# A Minibinder at the Surface of a Bacillota Glyoxalase

The target is a glyoxalase from Bacillota, and the sequence shown may be one domain of it. Its site is formed mainly by helices and loops that mix nonpolar side chains, charged groups and accessible backbone.

Target sequence: MIESIITFFQCLSLETVHRFYHDCLGLELLKDQGVCRIYKTLSGAVGFCTHLERTSSSNIICFVLKDRQTVDEYYEKVRDFGIEILTKPTEKEEFAIYQFFANDMEGNKVEFQCFL

Starting binder, 77 residues: QLATREELLEMLDVLDEAFSEAHRRGSPNVALYLRAEQRVVRAIRDPRRPISREDLERAREAVAAEDYDEIERFAAQ

Modelled complex:
Amino acid sequence: MIESIITFFQCLSLETVHRFYHDCLGLELLKDQGVCRIYKTLSGAVGFCTHLERTSSSNIICFVLKDRQTVDEYYEKVRDFGIEILTKPTEKEEFAIYQFFANDMEGNKVEFQCFL
Amino acid sequence: QLATREELLEMLDVLDEAFSEAHRRGSPNVALYLRAEQRVVRAIRDPRRPISREDLERAREAVAAEDYDEIERFAAQ
């Protein structure tokens, strides 16, 4: 049985990654592998490595949050931290979600959503 | 005269240090350093959004002098 998933992305700077994922979002640093760092959520992790090649701009890193209030709280926190906001929180009726988009400090598109 | 990838990466280190110092002392300018870093990353990632060497040097001097108006101009371009 598969017990977990870690998705790895290329990054330019492990310090910019740490600032967004740990300092802003509050994710726990699960593992520091030198050229890679791995950040943990409750049910998975994201990793960032300086030695990878950047191959695609269509990826979305989506963080699932408990409810609308939590989405709004993250929006204010991410915005107030100085992160580029792409869209404000809104309902996407077709998908039954409430969400917003931002760019992380590495140029990755990040979504914060809750299911309705 | 466009800034090279190496010069842009060095600027990220400069901005990272400035952010850490500002964060340590509770400065209201922490977010400005982050916006400047995001601008530098954009220059590395998107060849249509480069930064001239002259602008990068001006921004580096502005960081050293804590010239926040100039740092904001850099971050906004």

Helix 2 of the binder lies across target residues L12, F81 to E84, M105 and E106, while helix 1 meets target R19. Every structure and every effect on binding described here is predicted by computation, not measured. Each round edits the current lead, the best binder so far.

## Round 1: Q38F

Consider Q38F, which is predicted to worsen binding greatly. On helix 2, binder Q38 hydrogen-bonds to the backbone of target G82 and E84 and rests against I83 and M105. Phenylalanine is bulkier and cannot form those bonds, which may explain why the variant has no reliable placement on the target. The starting design remains the current lead.

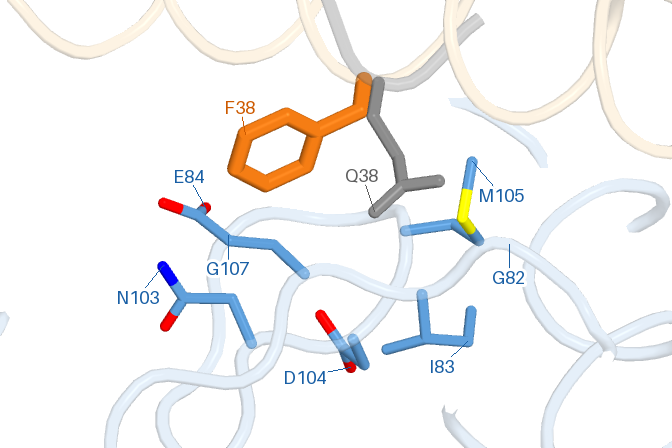
Q38F is shown with the old side chain in gray, the new one in orange and target residues, including G82, I83, E84 and M105, in blue. The close-ups each come from a single predicted structure, whose polar contacts are dashed; the text counts only contacts that most of the models share.

## Round 2: R45E

Introduced into the current lead, R45E produces a large loss in predicted binding. Binder R45, on helix 2, hydrogen-bonds to target Q10 and the backbone of E106, forms a salt bridge with E106, and touches L12 and the like-charged R54. Glutamate might suit target R54, but it is shorter and probably repels E106. No dependable complex emerges, and the edit is dropped.

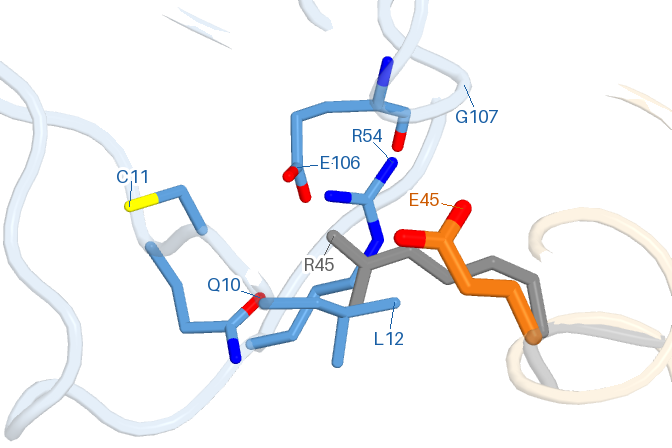
R45E, laid onto the earlier design's pose, is shown with target Q10, L12, R54 and E106.

## Round 3: F19I, A31L and V41R

The computed effect of F19I, A31L and V41R on binding is strongly detrimental. Beforehand, binder F19 on helix 1 leans on target R19. On helix 2, A31 grazes target F81 and G82, and V41 sits against target L12 and E106. A long, charged arginine may fit poorly in valine's place, but the variant's position is uncertain and no single edit can be blamed. None is kept.

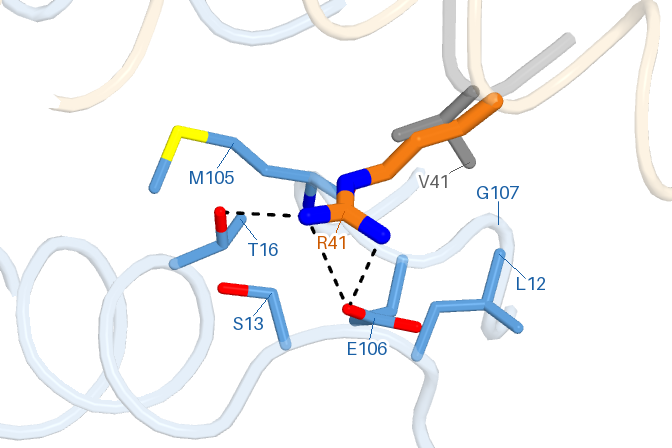
V41R is shown with target L12, T16, M105 and E106.

## Round 4: R5Y, D16W and R42Q

Consider R5Y, D16W and R42Q, which together are expected to weaken binding sharply. Binder R5 only brushes target L12, whereas binder D16 and R42 form salt bridges with target R19 and E84, respectively. Removing charge pairs from both helices is a plausible cause, though the variant yields no trustworthy structure to inspect. The current lead stands.

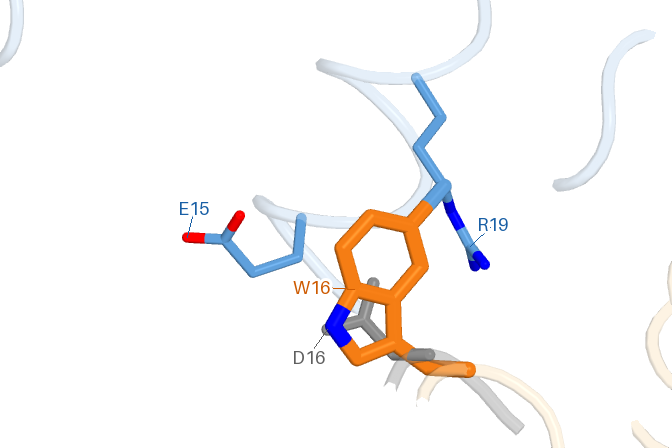
D16W is shown with target E15 and R19.

## Round 5: F19W

Introduced into the current lead, F19W produces a gain in predicted binding. Both the old and the new ring on helix 1 lie against target R19, so no new partner explains the gain. The broader indole may offer a better face to arginine's flat, charged end. The variant becomes the current lead.

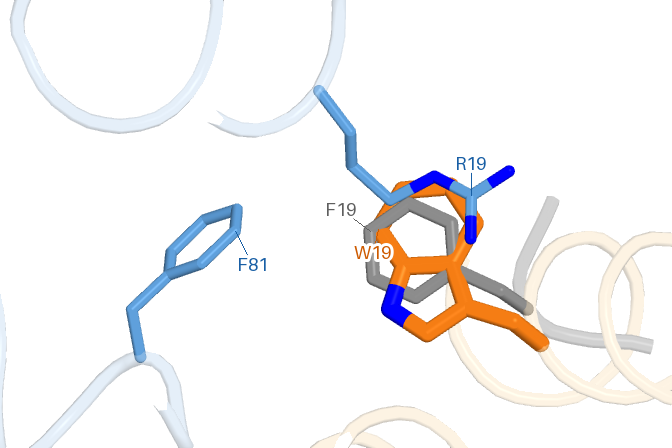
F19W is shown with target R19 and F81.

## Round 6: V41I

The modelled effect of V41I on binding is roughly neutral. Isoleucine preserves this helix 2 position's contacts with target L12 and E106 and also reaches T16 and M105. There appears to be room for an extra methyl group, but the added contact brings no clear benefit. The binder keeps V41.

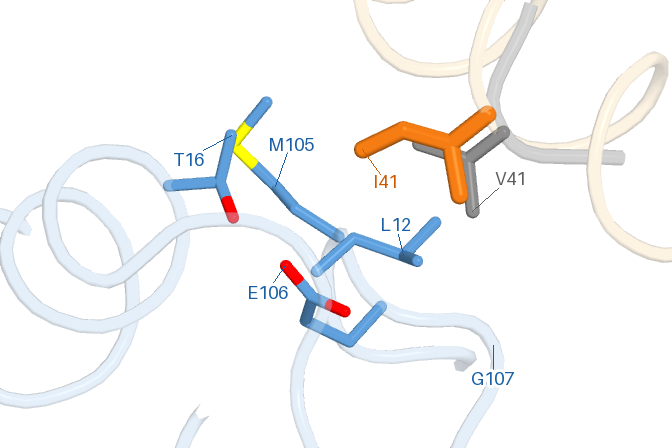
V41I is shown with target L12, T16, M105 and E106.

## Round 7: L34I, R35S and R45E

Consider L34I, R35S and R45E, which together severely worsen predicted binding. In the current lead, binder L34 touches target R19, F81 and M105, and binder R35 skims target G82. The variant cannot be placed with confidence. R45E was very damaging alone and could account for the loss, so little can be concluded about the other helix 2 edits. All are discarded.

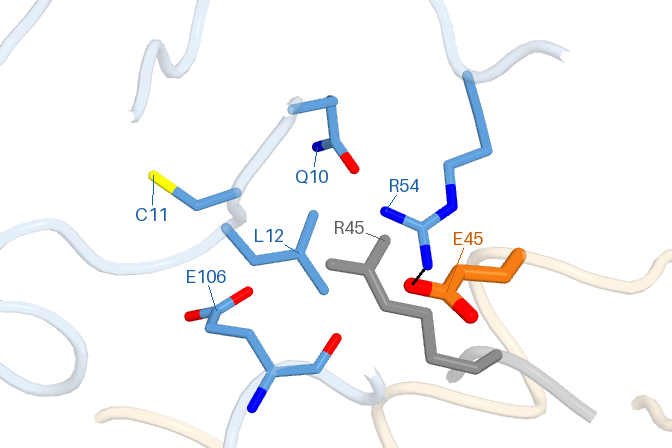
R45E is shown with target Q10, L12, R54 and E106.

## Round 8: L34T

Introduced into the current lead, L34T improves computed binding. Threonine gives up leucine's contact with target R19, keeps F81 and M105, adds G82 and hydrogen-bonds to the backbone of F81. Binder W19 now reaches target F81 as well. A compact side chain that branches near the backbone may let this region fit together better. T34 is carried forward.

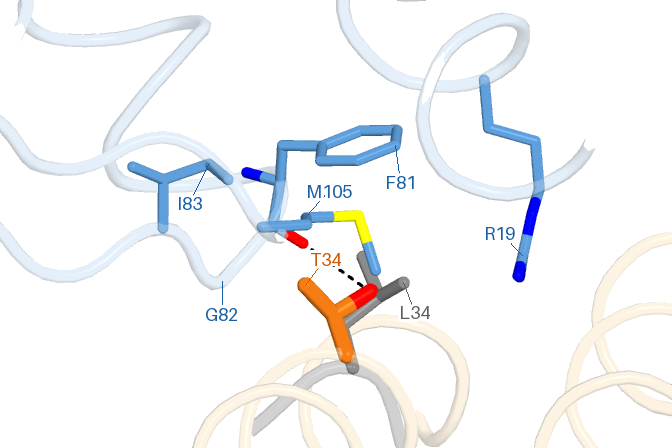
L34T is shown with target R19, F81, G82 and M105.

## Round 9: V41L, R42K and R45M

The predicted effect of V41L, R42K and R45M on binding is highly unfavorable. Binder L41 meets target L12, T16 and M105 but leaves E106. Binder K42, though still positive, loses the salt bridge to target E84. Binder M45 lies against target L12, E106 and G107 without arginine's polar bonds, and binder Q38 slips from target I83. The loss of polar pairing along helix 2 is a likely cause, although the edits are not separated. The current lead is unchanged.

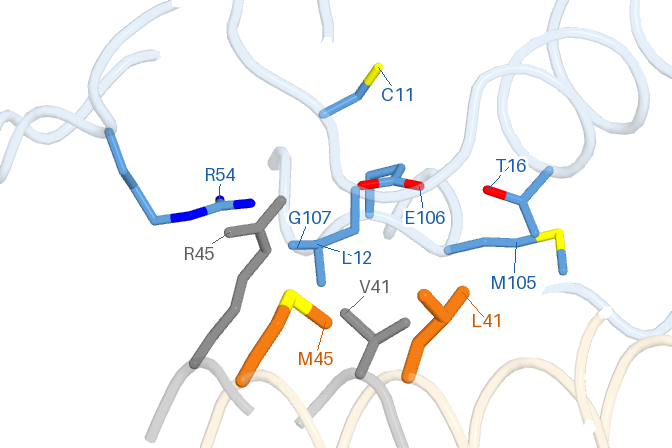
R45M and V41L are shown with target L12, T16, M105, E106 and G107.

## Round 10: R35H

Consider R35H, which is predicted to make binding far worse. Binder R35, on helix 2, rests on target G82 in the current lead. Histidine retains that contact and even adds a hydrogen bond to the same residue's backbone, so the contacts do not explain the loss. The binder keeps R35.

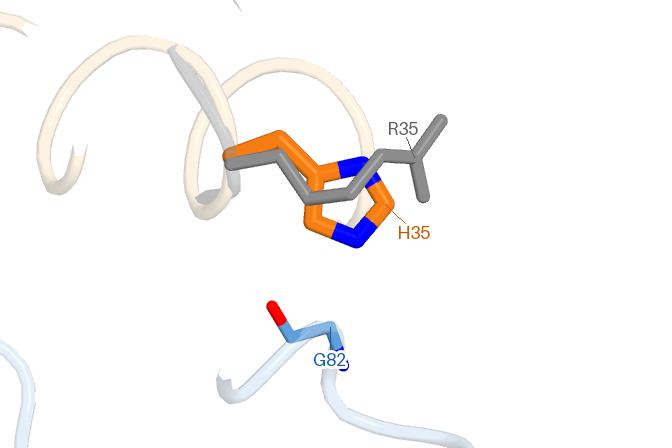
R35H is shown with target G82.

## Round 11: R5A, L9K and E37R

Introduced into the current lead, R5A, L9K and E37R produce a loss in modelled binding. On helix 1, position 5 loses its faint contact with target L12, while position 9 keeps one. On helix 2, E37 forms a salt bridge with target R19 and touches M105. Its replacement instead hydrogen-bonds to target T16 and the M105 backbone and pairs with E106.

Binder S20 gains a hydrogen bond to target R19, but binder Q38 loses touch with target M105. The new bonds apparently do not repay what the combined edits disturb, and none is retained.

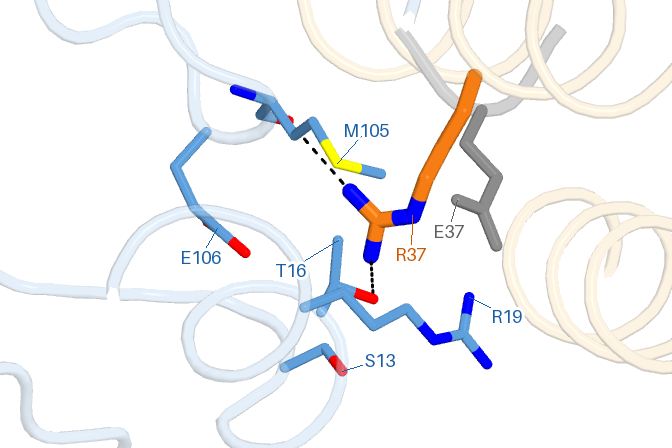
E37R is shown with target T16, R19, M105 and E106.

## Round 12: T34F, E37H and Q38M

The effect of T34F, E37H and Q38M on predicted binding is severely detrimental. Binder F34 shifts toward target I83 and E84, and binder M38 touches only target M105, so the hydrogen bonds to the backbone of target F81, G82 and E84 vanish. Binder H37 meets target T16 and bonds to the M105 backbone.

Binder W19 and H23 gain contacts with target M105 and F81, respectively, but binder R35, V41 and R42 lose theirs with target G82, E106 and E84. This suggests that helix 2 is displaced, with no one edit shown to be responsible. The variant is set aside.

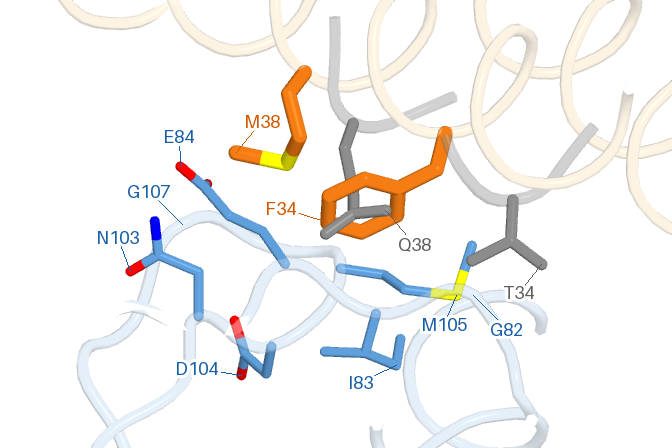
T34F and Q38M are shown with target G82, I83, E84 and M105.

## Round 13: D16N

Consider D16N, which is expected to improve binding. This helix 1 position trades a salt bridge with target R19 for contact with target E15 and a hydrogen bond to target T16. A neutral amide can donate as well as accept hydrogen bonds, and it may suit a spot beside threonine and glutamate better than a carboxylate does. N16 joins the current lead.

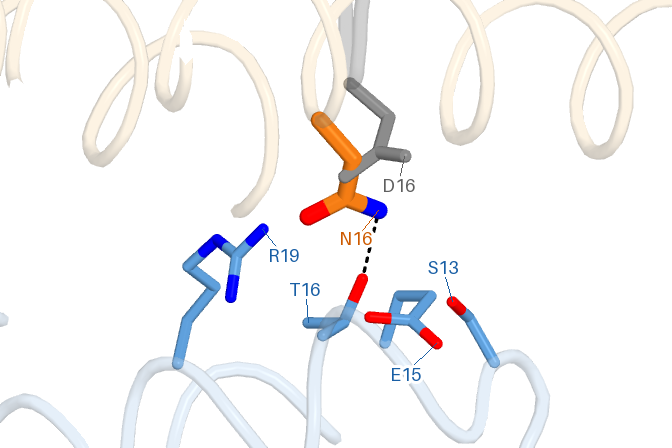
D16N is shown with target E15, T16 and R19.

## Round 14: A18G, A31P and E37T

Introduced together, A18G, A31P and E37T produce a gain in predicted binding. Position 18, on helix 1, has no lasting target contact before or after. Binder P31 settles against target F81, where alanine only grazed the surface. Binder T37 keeps contact with target M105 but lacks the hydrogen bond that E37 makes to target T16 at this stage. The contacts do not reveal which edit matters, and all three are carried forward.

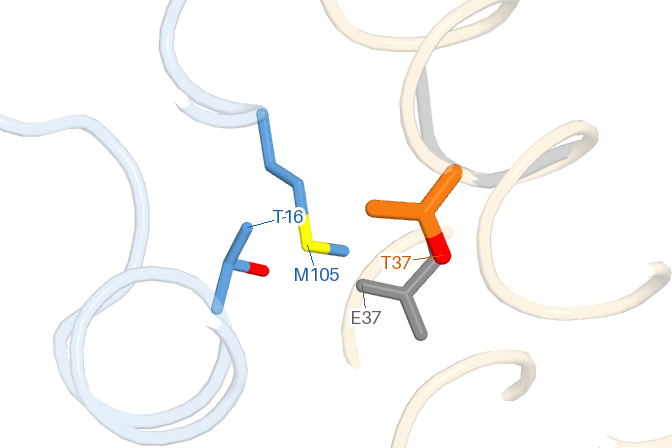
E37T is shown with target T16 and M105.

## Round 15: T34I

The computed effect of T34I on binding is about neutral. Isoleucine loses the hydrogen bond to the backbone of target F81, still lies against F81, G82 and M105, and adds target R19. That bond therefore seems replaceable. Threonine and isoleucine both branch at the beta carbon, unlike leucine, so shape may be what this helix 2 position rewards. T34 stays.

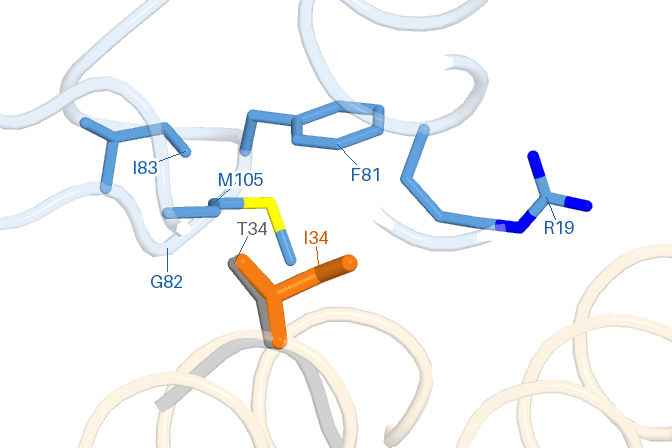
T34I is shown with target R19, F81, G82 and M105.

## Round 16: P31T

Consider P31T, which leaves predicted binding much as it is. Threonine touches target F81 from helix 2 just as proline does, suggesting that the rigid ring is not needed for this contact. The current lead retains P31.

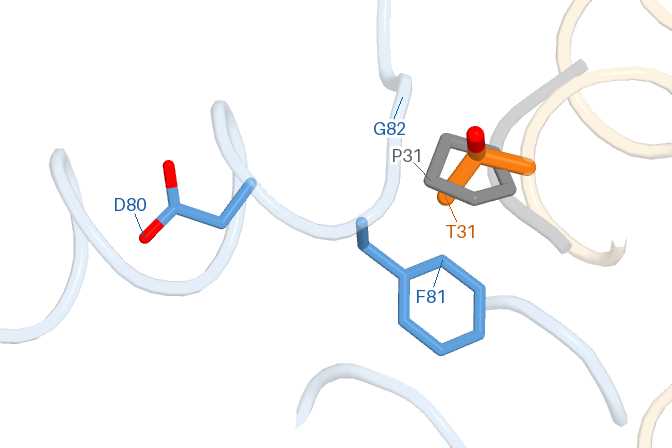
P31T is shown with target D80, F81 and G82.

## Round 17: N16R

Introduced into the current lead, N16R weakens modelled binding. Arginine still touches target E15 but loses the hydrogen bond to target T16, and nearby binder W19 loses contact with target D23 and F81. Since asparagine outperforms both aspartate and arginine, a short, neutral hydrogen-bonding group seems more useful here than either charge. The binder keeps N16.

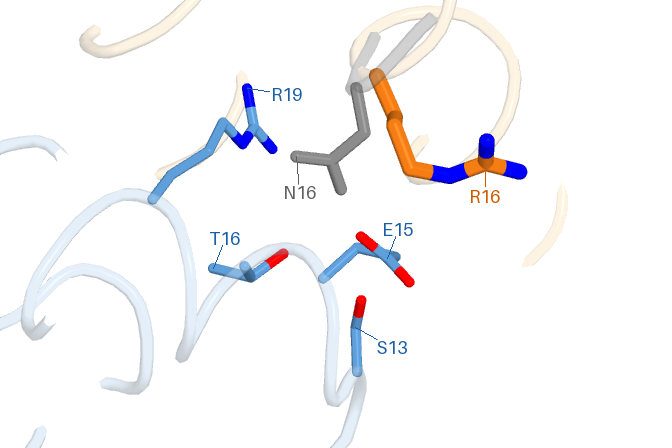
N16R is shown with target E15, T16 and R19.

## Round 18: P31A

The predicted effect of P31A on binding is essentially neutral. Restoring alanine exchanges proline's contact with target F81 for a light touch on D80, F81 and G82, at no evident cost. The gain in round 14 thus probably comes from A18G, E37T or both. The current lead is retained.

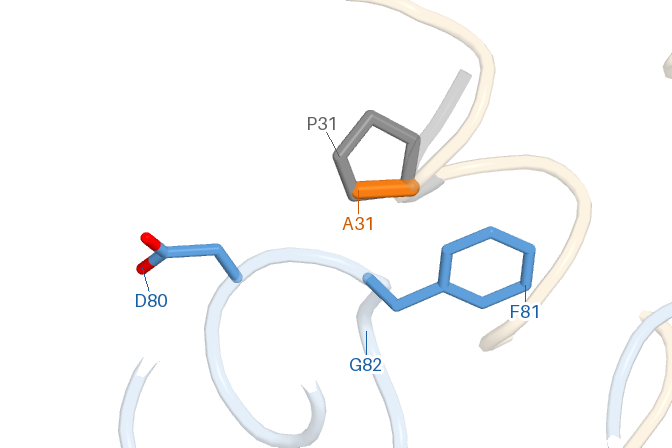
P31A is shown with target D80, F81 and G82.

## The final design

The best design is the lead from round 14, carrying D16N, A18G, F19W, A31P, L34T and E37T. It is predicted to bind far better than the starting design, and its interface is modelled with confidence.

Final binder: QLATREELLEMLDVLNEGWSEAHRRGSPNVPLYTRATQRVVRAIRDPRRPISREDLERAREAVAAEDYDEIERFAAQ

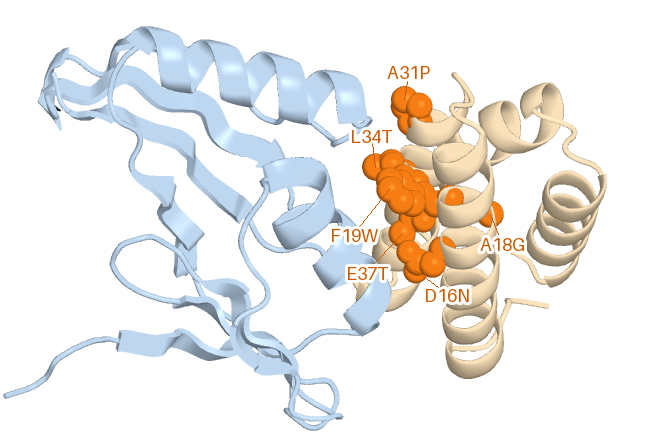
The final complex is shown with the target in pale blue, the binder in pale orange and the side chains that differ from the start as orange spheres.

## What this target wants from a binder

The predictions favor a helix 2 that keeps its polar partnerships: binder Q38 with the backbone of target G82 and E84, binder R42 with target E84, and binder R45 with target Q10 and E106. Single edits support binder Q38 and R45, while the case for R42 rests on combined edits. Binder R35 is also strongly preferred to histidine, for reasons that remain unclear.

Around these, the predictions favor compact, beta-branched side chains: threonine or isoleucine at binder position 34 against target F81 and M105, and valine or isoleucine at position 41 against target L12. Threonine at binder position 37 and glycine at 18 belong to an improved design, though neither is tested alone, and position 31 accepts alanine, proline or threonine. On helix 1, tryptophan is favored at position 19 against target R19, and asparagine at position 16 beside target E15 and T16.

The predictions argue against phenylalanine at binder position 38, glutamate at 45, either tested charge at 16, and combinations that exchange the polar bonds of helix 2 for nonpolar bulk. An added contact or hydrogen bond does not by itself imply better predicted binding.